Biochemist: The target is the cyanophage baseplate Pam3 plug gp18 domain-containing protein from Azospirillum baldaniorum, and the binder is a nanobody. Both chains are numbered sequentially.

Target sequence: MAEFEIPTIPAAQRMTITLGGTIYQLAIDWNGAASCWVLDITDQGGLGLVQGVPLVTGVNLLEQVGYLLIGGARAEILVQSDNNPDLVPSYETLGSTGHLYFTTP

Starting nanobody: QVQLQESGGGLVQAGGSLRLSCAGSGRVLRANYLAWFRQAPGKEREFVSSITRGIEVIVYRDSVKGRFTIARDNAANAVYLQMNSLKPEDTAVYYCAAGKNPLEPRYWGQGTQVTVSS

Predicted structure:
Amino acid sequence: MAEFEIPTIPAAQRMTITLGGTIYQLAIDWNGAASCWVLDITDQGGLGLVQGVPLVTGVNLLEQVGYLLIGGARAEILVQSDNNPDLVPSYETLGSTGHLYFTTP
Amino acid sequence: QVQLQESGGGLVQAGGSLRLSCAGSGRVLRANYLAWFRQAPGKEREFVSSITRGIEVIVYRDSVKGRFTIARDNAANAVYLQMNSLKPEDTAVYYCAAGKNPLEPRYWGQGTQVTVSS
């Protein structure tokens, strides 16, 4: 199992990350109505792999795309907070005490 | 002692381009995060873009994505910010930063002024 943190900031952000030789684009935006951060993932061709998934703890954010293989393996994206791993990141804590992790078996 | 030094700022008309450079010691520029921040008058310093070491992750603030490009040159011990399609709201002092945590950089440059006129 390999795990690394995807760096985040408490602002609307866009990321390019290369995993297993494949480039993915991530977008993280704040949903004020739902009071949560939201993740979108697309491939280089613009295909939406994950859309509008809340950054909440206790679940694999990639669960609904279980067919997605990164580097030939099923991957997970998890959210955890320092000192209280079940605490959902607030607007201000994303990137400081609230963390986004990427794992592969 | 100054461990990071920005250059390349200046005055440019809207729609124009500038390329900022940040030079430093190899130790500082090999930090996990290299980043650009900016601070407009009367506002708090804000994150613009970052690039990580190892597994490369490039992050942009949404408002600059597609216009700004961060790049690292390890041989030159430098990081760059290419800024295209500049807008008056991009006017700010731009800072180069380095550290292990993107929200709490350990090293900062002195800043370089970018002014975009209409």

Every structure and outcome we discuss is a prediction model's view of the interface, not a laboratory measurement. Trial 1 makes two edits to the starting design, Tyr33Arg in CDR1 and Val57Leu in CDR2. What happens?

Structural biologist: The pair is predicted to destabilize the complex, so the starting design stays the parent. There, the binder's Tyr33 rests against the target's Pro7, and Val57 touches Pro7 and Ile17. With both edits the model finds no reliable placement, so no new contacts can be read. Arginine probably suits Pro7 less well than an aromatic ring does, but the trial can't separate the two edits.

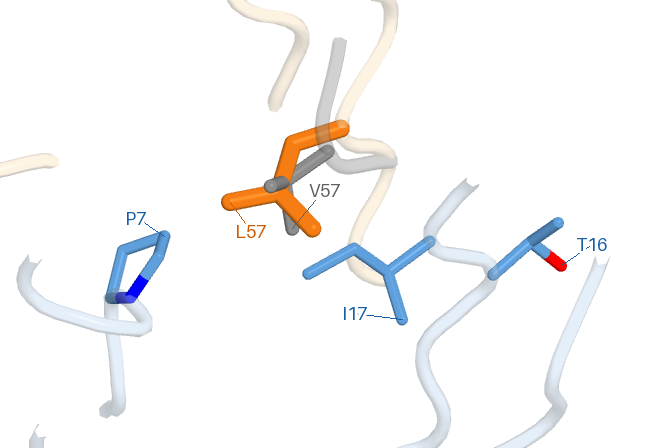
Val57Leu laid onto the parent's pose, with the old side chain gray, the new one orange and the target's Pro7, Thr16 and Ile17 blue. These views use one predicted model apiece and draw its polar contacts as dashes; the text counts only contacts that most of the models share.

Biochemist: Trial 2 stays in CDR2, with Glu56Tyr/Ile58Leu. How does the parent's interface take that?

Structural biologist: Predicted binding is reduced, and the parent is kept. Glu56 makes only slight contact with the target's Thr16, Ile17 and Thr18, while the backbone of Ile58 hydrogen-bonds with the backbone of Thr16. The variant has no trustworthy pose. A leucine should not itself remove a backbone bond, so these contacts don't explain the loss.

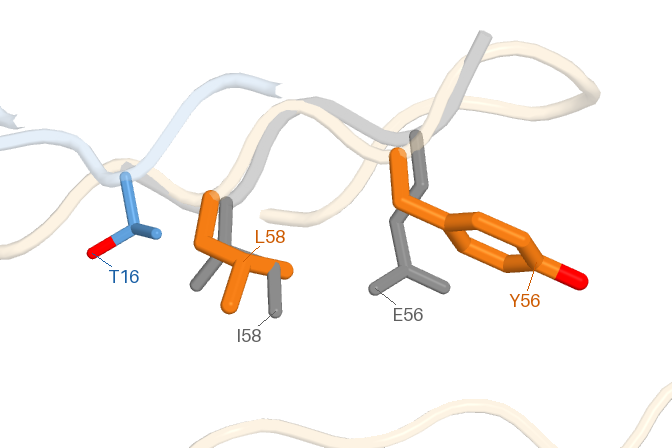
Close-up of Glu56Tyr and Ile58Leu beside the target's Thr16.

Biochemist: Trial 3 tries Ile55Phe/Ile58Met, also in CDR2. What do the predictions say?

Structural biologist: This pair is predicted to bind more weakly than the parent, which stands. In the parent, Ile55 packs against the target's Phe4, and Ile58 supplies the backbone bond to Thr16. Neither contact can be confirmed in the variant, whose placement is uncertain. Both new side chains are still greasy, so lost hydrophobic character is not the answer, and the cause stays open.

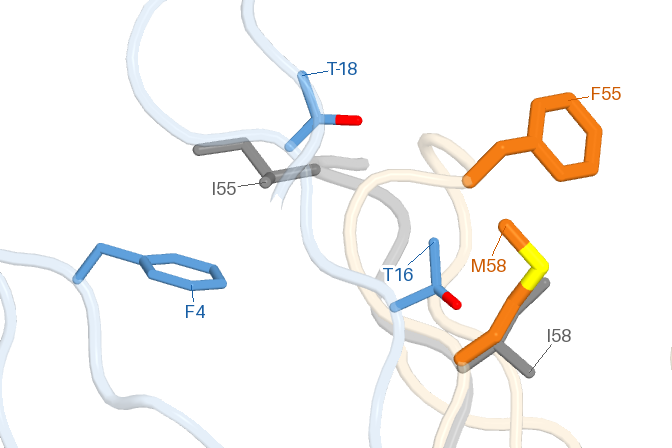
Close-up of Ile55Phe and Ile58Met near the target's Phe4, Thr16 and Thr18.

Biochemist: Trial 4 moves to CDR3 with Pro102Gly/Leu103Asp. What becomes of the complex?

Structural biologist: Computed binding goes down, and the parent remains. Pro102 sits on the target's Pro7, and Leu103 lies against Ile9, Pro10 and Gly95. The model can't place the double variant with confidence. A likely reason is that glycine has no side chain to cover Pro7, while aspartate puts a negative charge where a greasy side chain lay. The two effects are not separated.

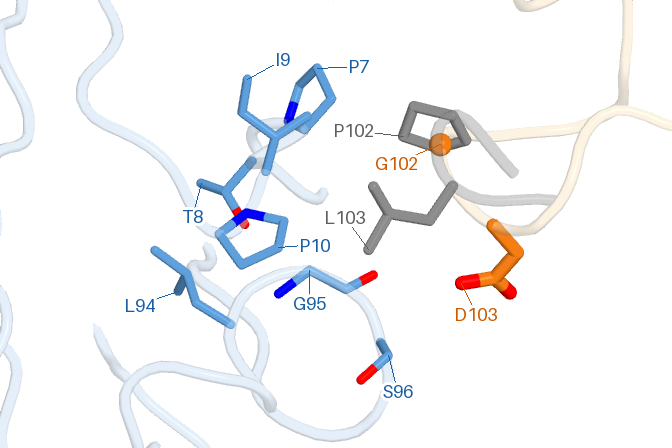
Pro102Gly and Leu103Asp laid onto the parent's pose, with the target's Pro7, Thr8, Ile9, Pro10, Leu94, Gly95 and Ser96.

Biochemist: Trial 5 returns to CDR2 with Ile55Pro/Ile58Leu. Where does that leave us?

Structural biologist: The pair is predicted to stabilize the complex, and both edits carry forward in a new parent. Pro55 still covers the target's Phe4. Leu58 keeps the backbone bond with Thr16, and its side chain now packs there too. Tyr33 loses its contact with Pro7, so the gain comes despite a cost elsewhere. Ile58Leu also appeared in the weaker pair of trial 2, so its effect may depend on its partner, and neither edit can claim the credit alone.

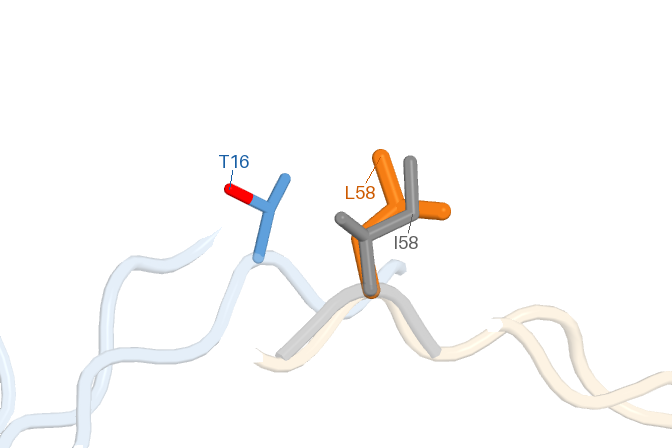
Close-up of Ile58Leu against the target's Thr16.

Biochemist: Trial 6 applies Pro55Gly/Glu56Asp to that parent. What is the result?

Structural biologist: Predicted binding is reduced, so Pro55 and Glu56 stay. Pro55 packs on the target's Phe4, whereas Glu56 only grazes Thr16, Ile17 and Thr18. The variant has no dependable pose. Glycine offers no side chain to cover Phe4, which may matter more than shortening an acid with so little contact, but that is an inference from a paired trial.

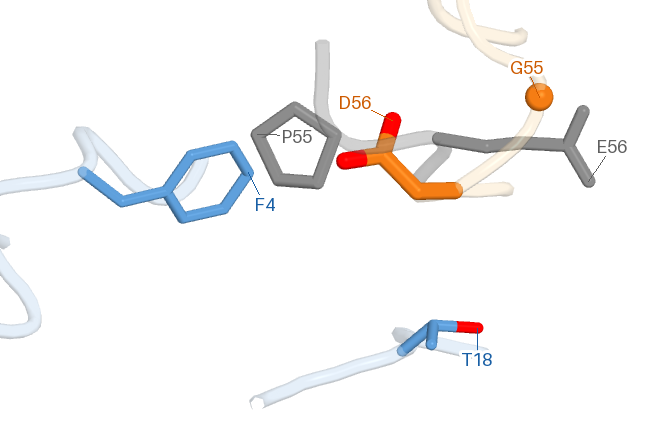
Close-up of Pro55Gly and Glu56Asp near the target's Phe4 and Thr18.

Biochemist: Trial 7 is a single edit in CDR3, Leu103Arg. How does it compare with the parent?

Structural biologist: It is predicted to bind more tightly, and Arg103 joins the parent. Leu103 had been lying on the target's Ile9, Pro10, Gly95 and Ser96. Arg103 gives up that patch for a salt bridge with Glu5, plus a hydrogen bond and packing with His99. Pro102 also regains contact with Pro7. The opposite charge of Glu5 is the likely attraction.

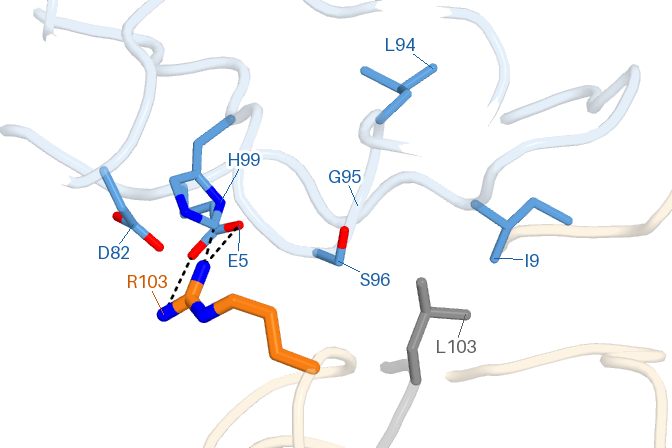
Close-up of Leu103Arg among the target's Glu5, Ile9, Asp82, Leu94, Gly95, Ser96 and His99.

Biochemist: Trial 8 changes Val59Gln, at the end of CDR2. What does the model make of it?

Structural biologist: Computed binding goes up, and Gln59 is carried forward. Val59 packed only on the target's Met15. Gln59 keeps that contact, adds packing on Pro7, and its side chain hydrogen-bonds to the backbone of Pro7 and to Gln13. Nearby, Val57 gains contact with Met15. The plausible reason is that a polar but uncharged side chain can serve both the polar and the greasy neighbors here.

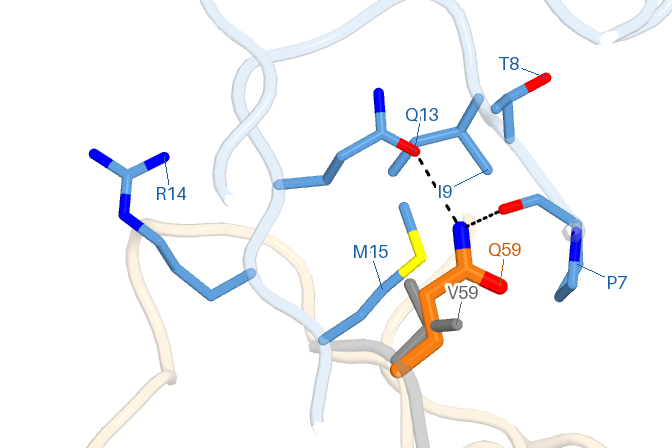
Close-up of Val59Gln with the target's Pro7, Thr8, Ile9, Gln13, Arg14 and Met15.

Biochemist: Trial 9 tests Pro55Ala by itself. What follows?

Structural biologist: A large predicted loss, so the parent keeps Pro55. That proline now packs on both Phe4 and Leu19 of the target. With alanine, the model has no confident placement to show. Alanine is smaller and probably covers the two residues less well. Because this edit stands alone, the loss belongs to position 55.

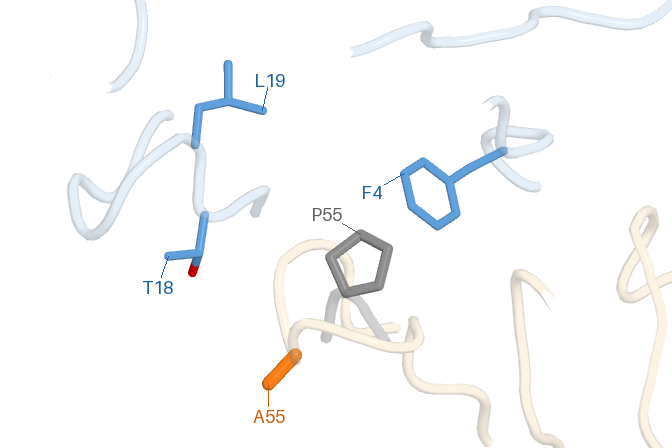
Close-up of Pro55Ala beside the target's Phe4, Thr18 and Leu19.

Biochemist: Trial 10 is Leu58Met, again alone. Does the backbone bond with Thr16 survive?

Structural biologist: The edit is predicted to destabilize the complex, and Leu58 stays, yet the bond does survive. Met58 even adds side-chain packing on the target's Thr16. The listed contacts therefore don't explain the weaker result.

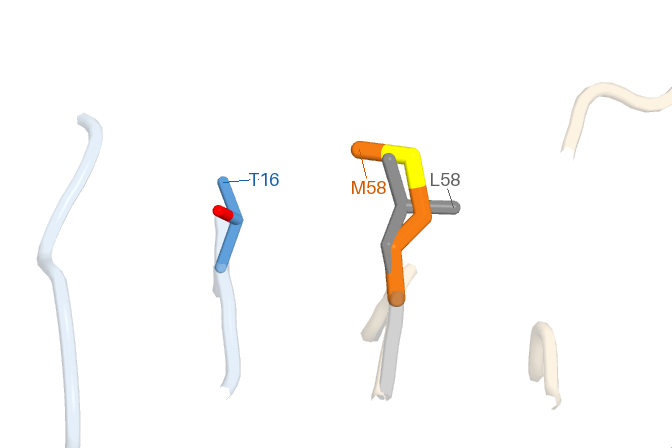
Close-up of Leu58Met against the target's Thr16.

Biochemist: Trial 11 pairs Val57Ser in CDR2 with Pro102Gly in CDR3. What is the verdict?

Structural biologist: Predicted binding is reduced by a wide margin, and the parent is unchanged. Val57 reaches the target's Phe4, Pro7, Met15 and Ile17, while Pro102 covers Glu5 and Pro7. Neither replacement can be placed reliably. Serine is smaller and more polar than valine, a poor match for four largely greasy neighbors, and glycine lacks a side chain. Either change could contribute.

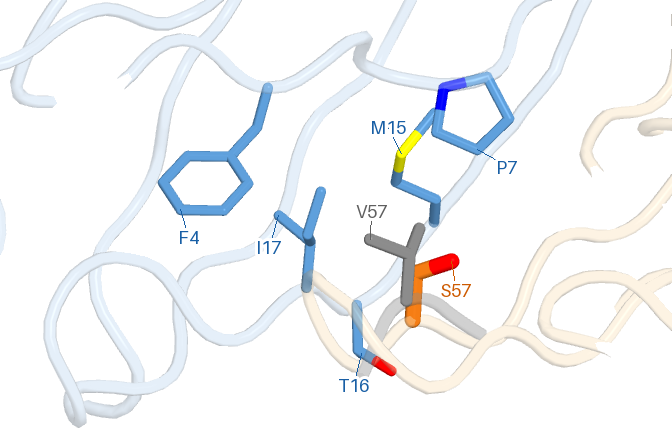
Close-up of Val57Ser near the target's Phe4, Pro7, Met15, Thr16 and Ile17.

Biochemist: Trial 12 combines Glu56Leu with Gln59Val, which puts the original residue back at 59. How does it fare?

Structural biologist: It is predicted to bind far more weakly, so Glu56 and Gln59 remain. The backbone of Glu56 now bonds with that of the target's Thr18, and Gln59 holds Pro7, Gln13 and Met15. The variant's pose is unclear. Valine's side chain cannot hydrogen-bond, which probably costs the links to Pro7 and Gln13, though Leu56 is not cleared by this trial.

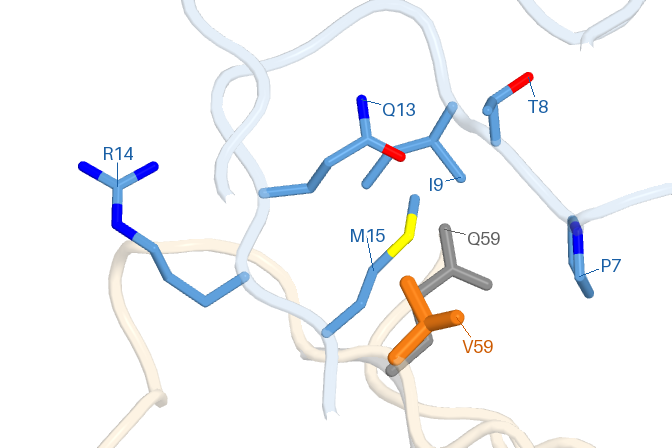
Close-up of Gln59Val with the target's Pro7, Thr8, Ile9, Gln13, Arg14 and Met15.

Biochemist: Trial 13 replaces a CDR3 proline, Pro102Met. What changes?

Structural biologist: Predicted binding is essentially unchanged, and the parent keeps Pro102. Proline packs on the target's Glu5 and Pro7. Methionine stays on Pro7, leaves Glu5, and reaches Thr8 and Ile9 instead. One set of contacts seems to make up for the other.

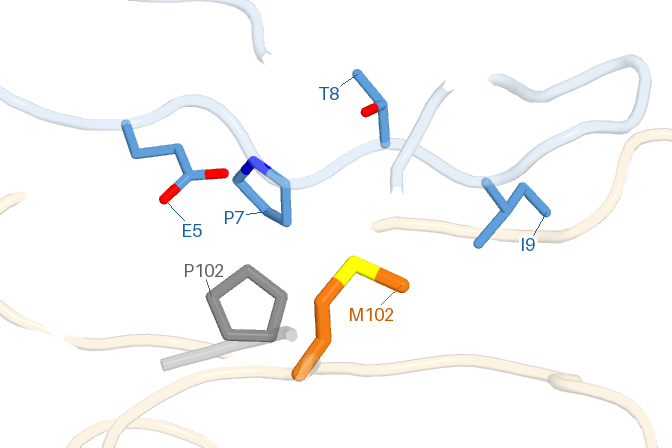
Close-up of Pro102Met near the target's Glu5, Pro7, Thr8 and Ile9.

Biochemist: Trial 14 puts a charge at position 59, Gln59Arg. What does that do?

Structural biologist: It brings a severe predicted loss, and Gln59 is retained. Glutamine's hydrogen bonds to Gln13 and the backbone of Pro7, and its packing on Pro7 and Met15, can't be confirmed once arginine is there. Arginine is longer and positively charged, so it probably can't take glutamine's place among these neighbors.

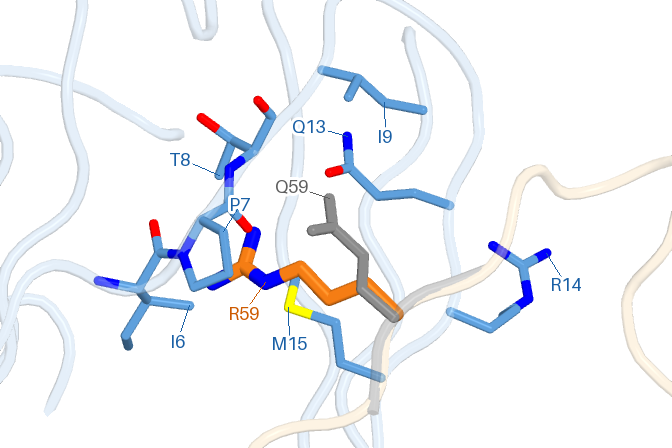
Gln59Arg laid onto the parent's pose, with the target's Ile6, Pro7, Thr8, Ile9, Gln13, Arg14 and Met15.

Biochemist: Trial 15 makes two CDR2 edits, Thr52Leu/Pro55Thr. And the outcome?

Structural biologist: Computed binding goes down sharply, leaving the parent in place. Thr52 has only light contact with the target's Phe4 and Pro7, while Pro55 packs on Phe4 and Leu19. No firm pose emerges for the variant. Threonine is more polar than proline, which may suit those two greasy residues less, but Thr52Leu could share the blame.

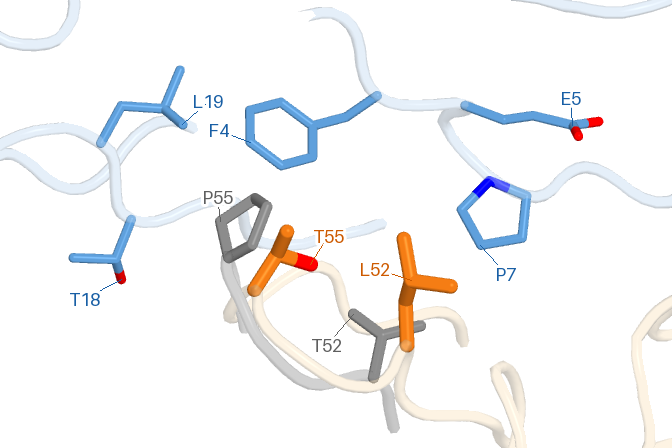
Close-up of Thr52Leu and Pro55Thr among the target's Phe4, Glu5, Pro7, Thr18 and Leu19.

Biochemist: Trial 16 joins Gln59Val to Arg103Ser, one edit in CDR2 and one in CDR3. What is predicted?

Structural biologist: Weaker binding than the parent, which holds. This time the contacts are readable. Val59 keeps only Met15, losing Pro7 and Gln13. Ser103 sits on the target's Ser96, without the salt bridge to Glu5 or the packing on His99. Leu58 gains packing on Thr16, evidently not enough to compensate. Lost polar and charged links are the likely cause, with the shares unknown.

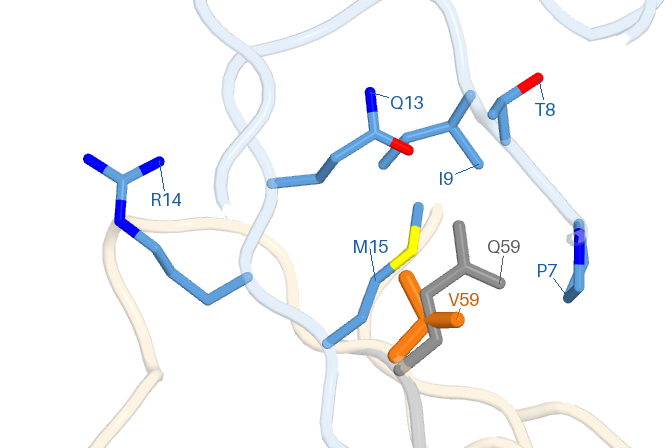
Close-up of Gln59Val with the target's Pro7, Thr8, Ile9, Gln13, Arg14 and Met15.

Biochemist: Trial 17 edits two neighbors in CDR2, Glu56Leu/Val57Ile. How does the parent compare?

Structural biologist: The parent is overtaken: the pair is predicted to stabilize the complex by a large margin, and both edits carry forward. Leu56 keeps the backbone bond with the target's Thr18 and adds side-chain packing on it. Ile57 touches the same four residues as valine did: Phe4, Pro7, Met15 and Ile17. Extra greasy bulk may help, but the contacts change little for so large a gain, and the edits are not separated. Leu56 also featured in trial 12's heavy loss, there beside Gln59Val.

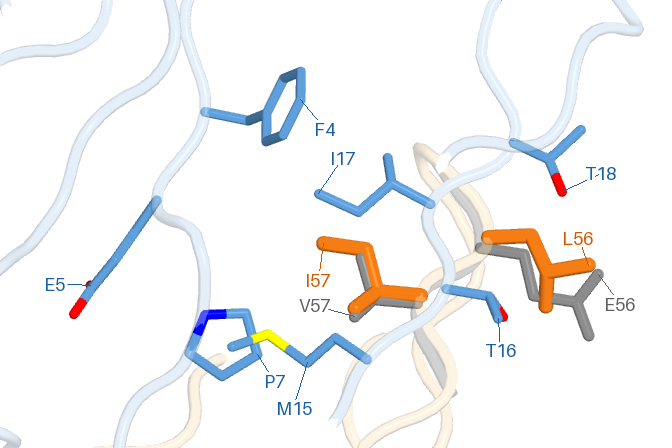
Close-up of Glu56Leu and Val57Ile among the target's Phe4, Glu5, Pro7, Met15, Thr16, Ile17 and Thr18.

Biochemist: Trial 18 is Glu104Gly in CDR3. What does it do?

Structural biologist: Predicted binding is about the same, so the parent stays as it is. Neither Glu104 nor Gly104 has a lasting contact with the target, which fits the flat result.

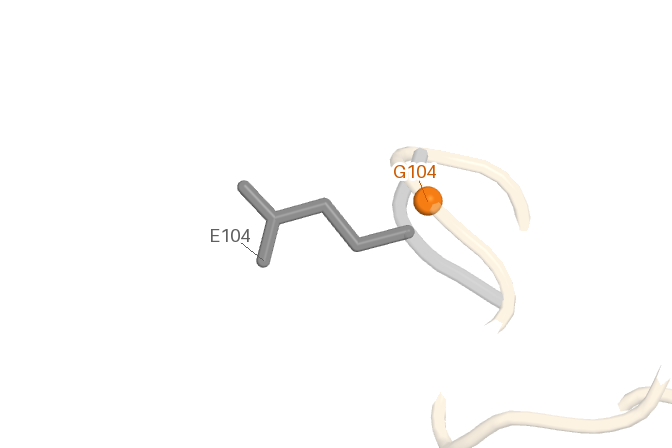
Close-up of Glu104Gly, with no target residue close enough to be drawn.

Biochemist: Trial 19 pairs Pro55Ile with Arg103Ser. What do we learn?

Structural biologist: The pair is predicted to bind more weakly, and the parent is kept. Ile55 packs on the target's Phe4 and Leu19, just as proline does. Ser103 makes only faint contact with Glu5, Gly95, Ser96 and His99, and the salt bridge to Glu5 is gone. That lost charge pairing is the clearest difference, although Ile55 may also play a part.

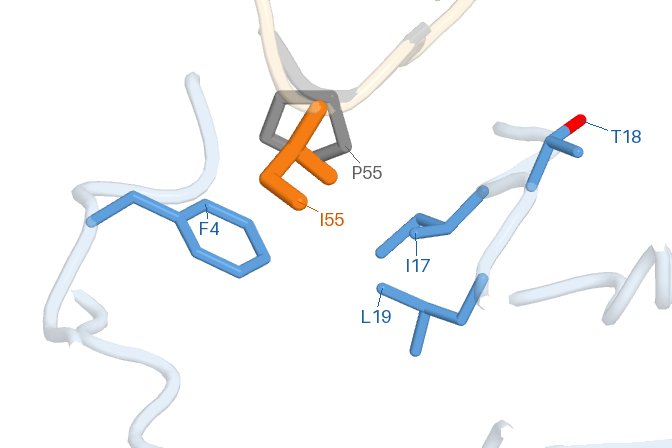
Close-up of Pro55Ile near the target's Phe4, Ile17, Thr18 and Leu19.

Biochemist: Which design finishes as the overall best?

Structural biologist: The parent set in trial 17. It carries Ile55Pro, Glu56Leu, Val57Ile, Ile58Leu, Val59Gln and Leu103Arg, and is predicted to bind far more tightly than the starting design.

Final nanobody: QVQLQESGGGLVQAGGSLRLSCAGSGRVLRANYLAWFRQAPGKEREFVSSITRGPLILQYRDSVKGRFTIARDNAANAVYLQMNSLKPEDTAVYYCAAGKNPREPRYWGQGTQVTVSS

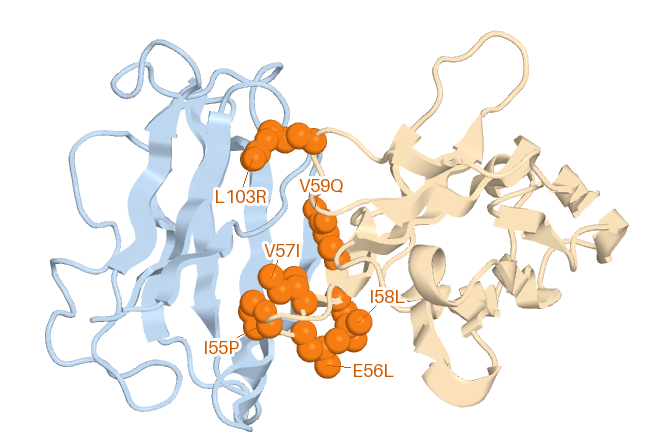
The whole final complex, with the target pale blue, the binder pale orange and the side chains that differ from the start shown as orange spheres.

Biochemist: What, then, does this target want from a binder?

Structural biologist: The predictions favor a CDR2 strand that pairs with the target's backbone, with side chains matched to each neighbor. Leu56 and Leu58 bond through their backbones to Thr18 and Thr16, and framework residues Tyr60 and Asp62 do the same with Arg14 and Ala12. Asp62 also forms a salt bridge with Arg14. Those framework residues were never varied, so their importance is inferred from contacts alone.

Position 55 favors proline against Phe4 and Leu19. Alanine alone is heavily penalized, and glycine, threonine and isoleucine appear only in losing pairs when they replace it. Position 57 favors a greasy, branched side chain such as isoleucine; serine is doubtful, having been tested only with another edit. Leucine looks good at 56 beside Ile57, and at 58 it is preferred to methionine.

Position 59 wants glutamine, polar and uncharged, to reach Pro7, Gln13 and Met15. Arginine is strongly disfavored, and valine is weaker wherever it is tried.

Biochemist: And CDR3?

Structural biologist: Position 103 favors arginine, which pairs with Glu5 and packs on His99. Aspartate and serine there occur only in losing pairs, so avoiding them is sensible but not proven separately. Position 102 accepts proline or methionine over Pro7, while glycine is suspect on the same paired evidence. Position 104 makes no lasting contact and tolerates glycine, so the predictions give little reason to spend effort there.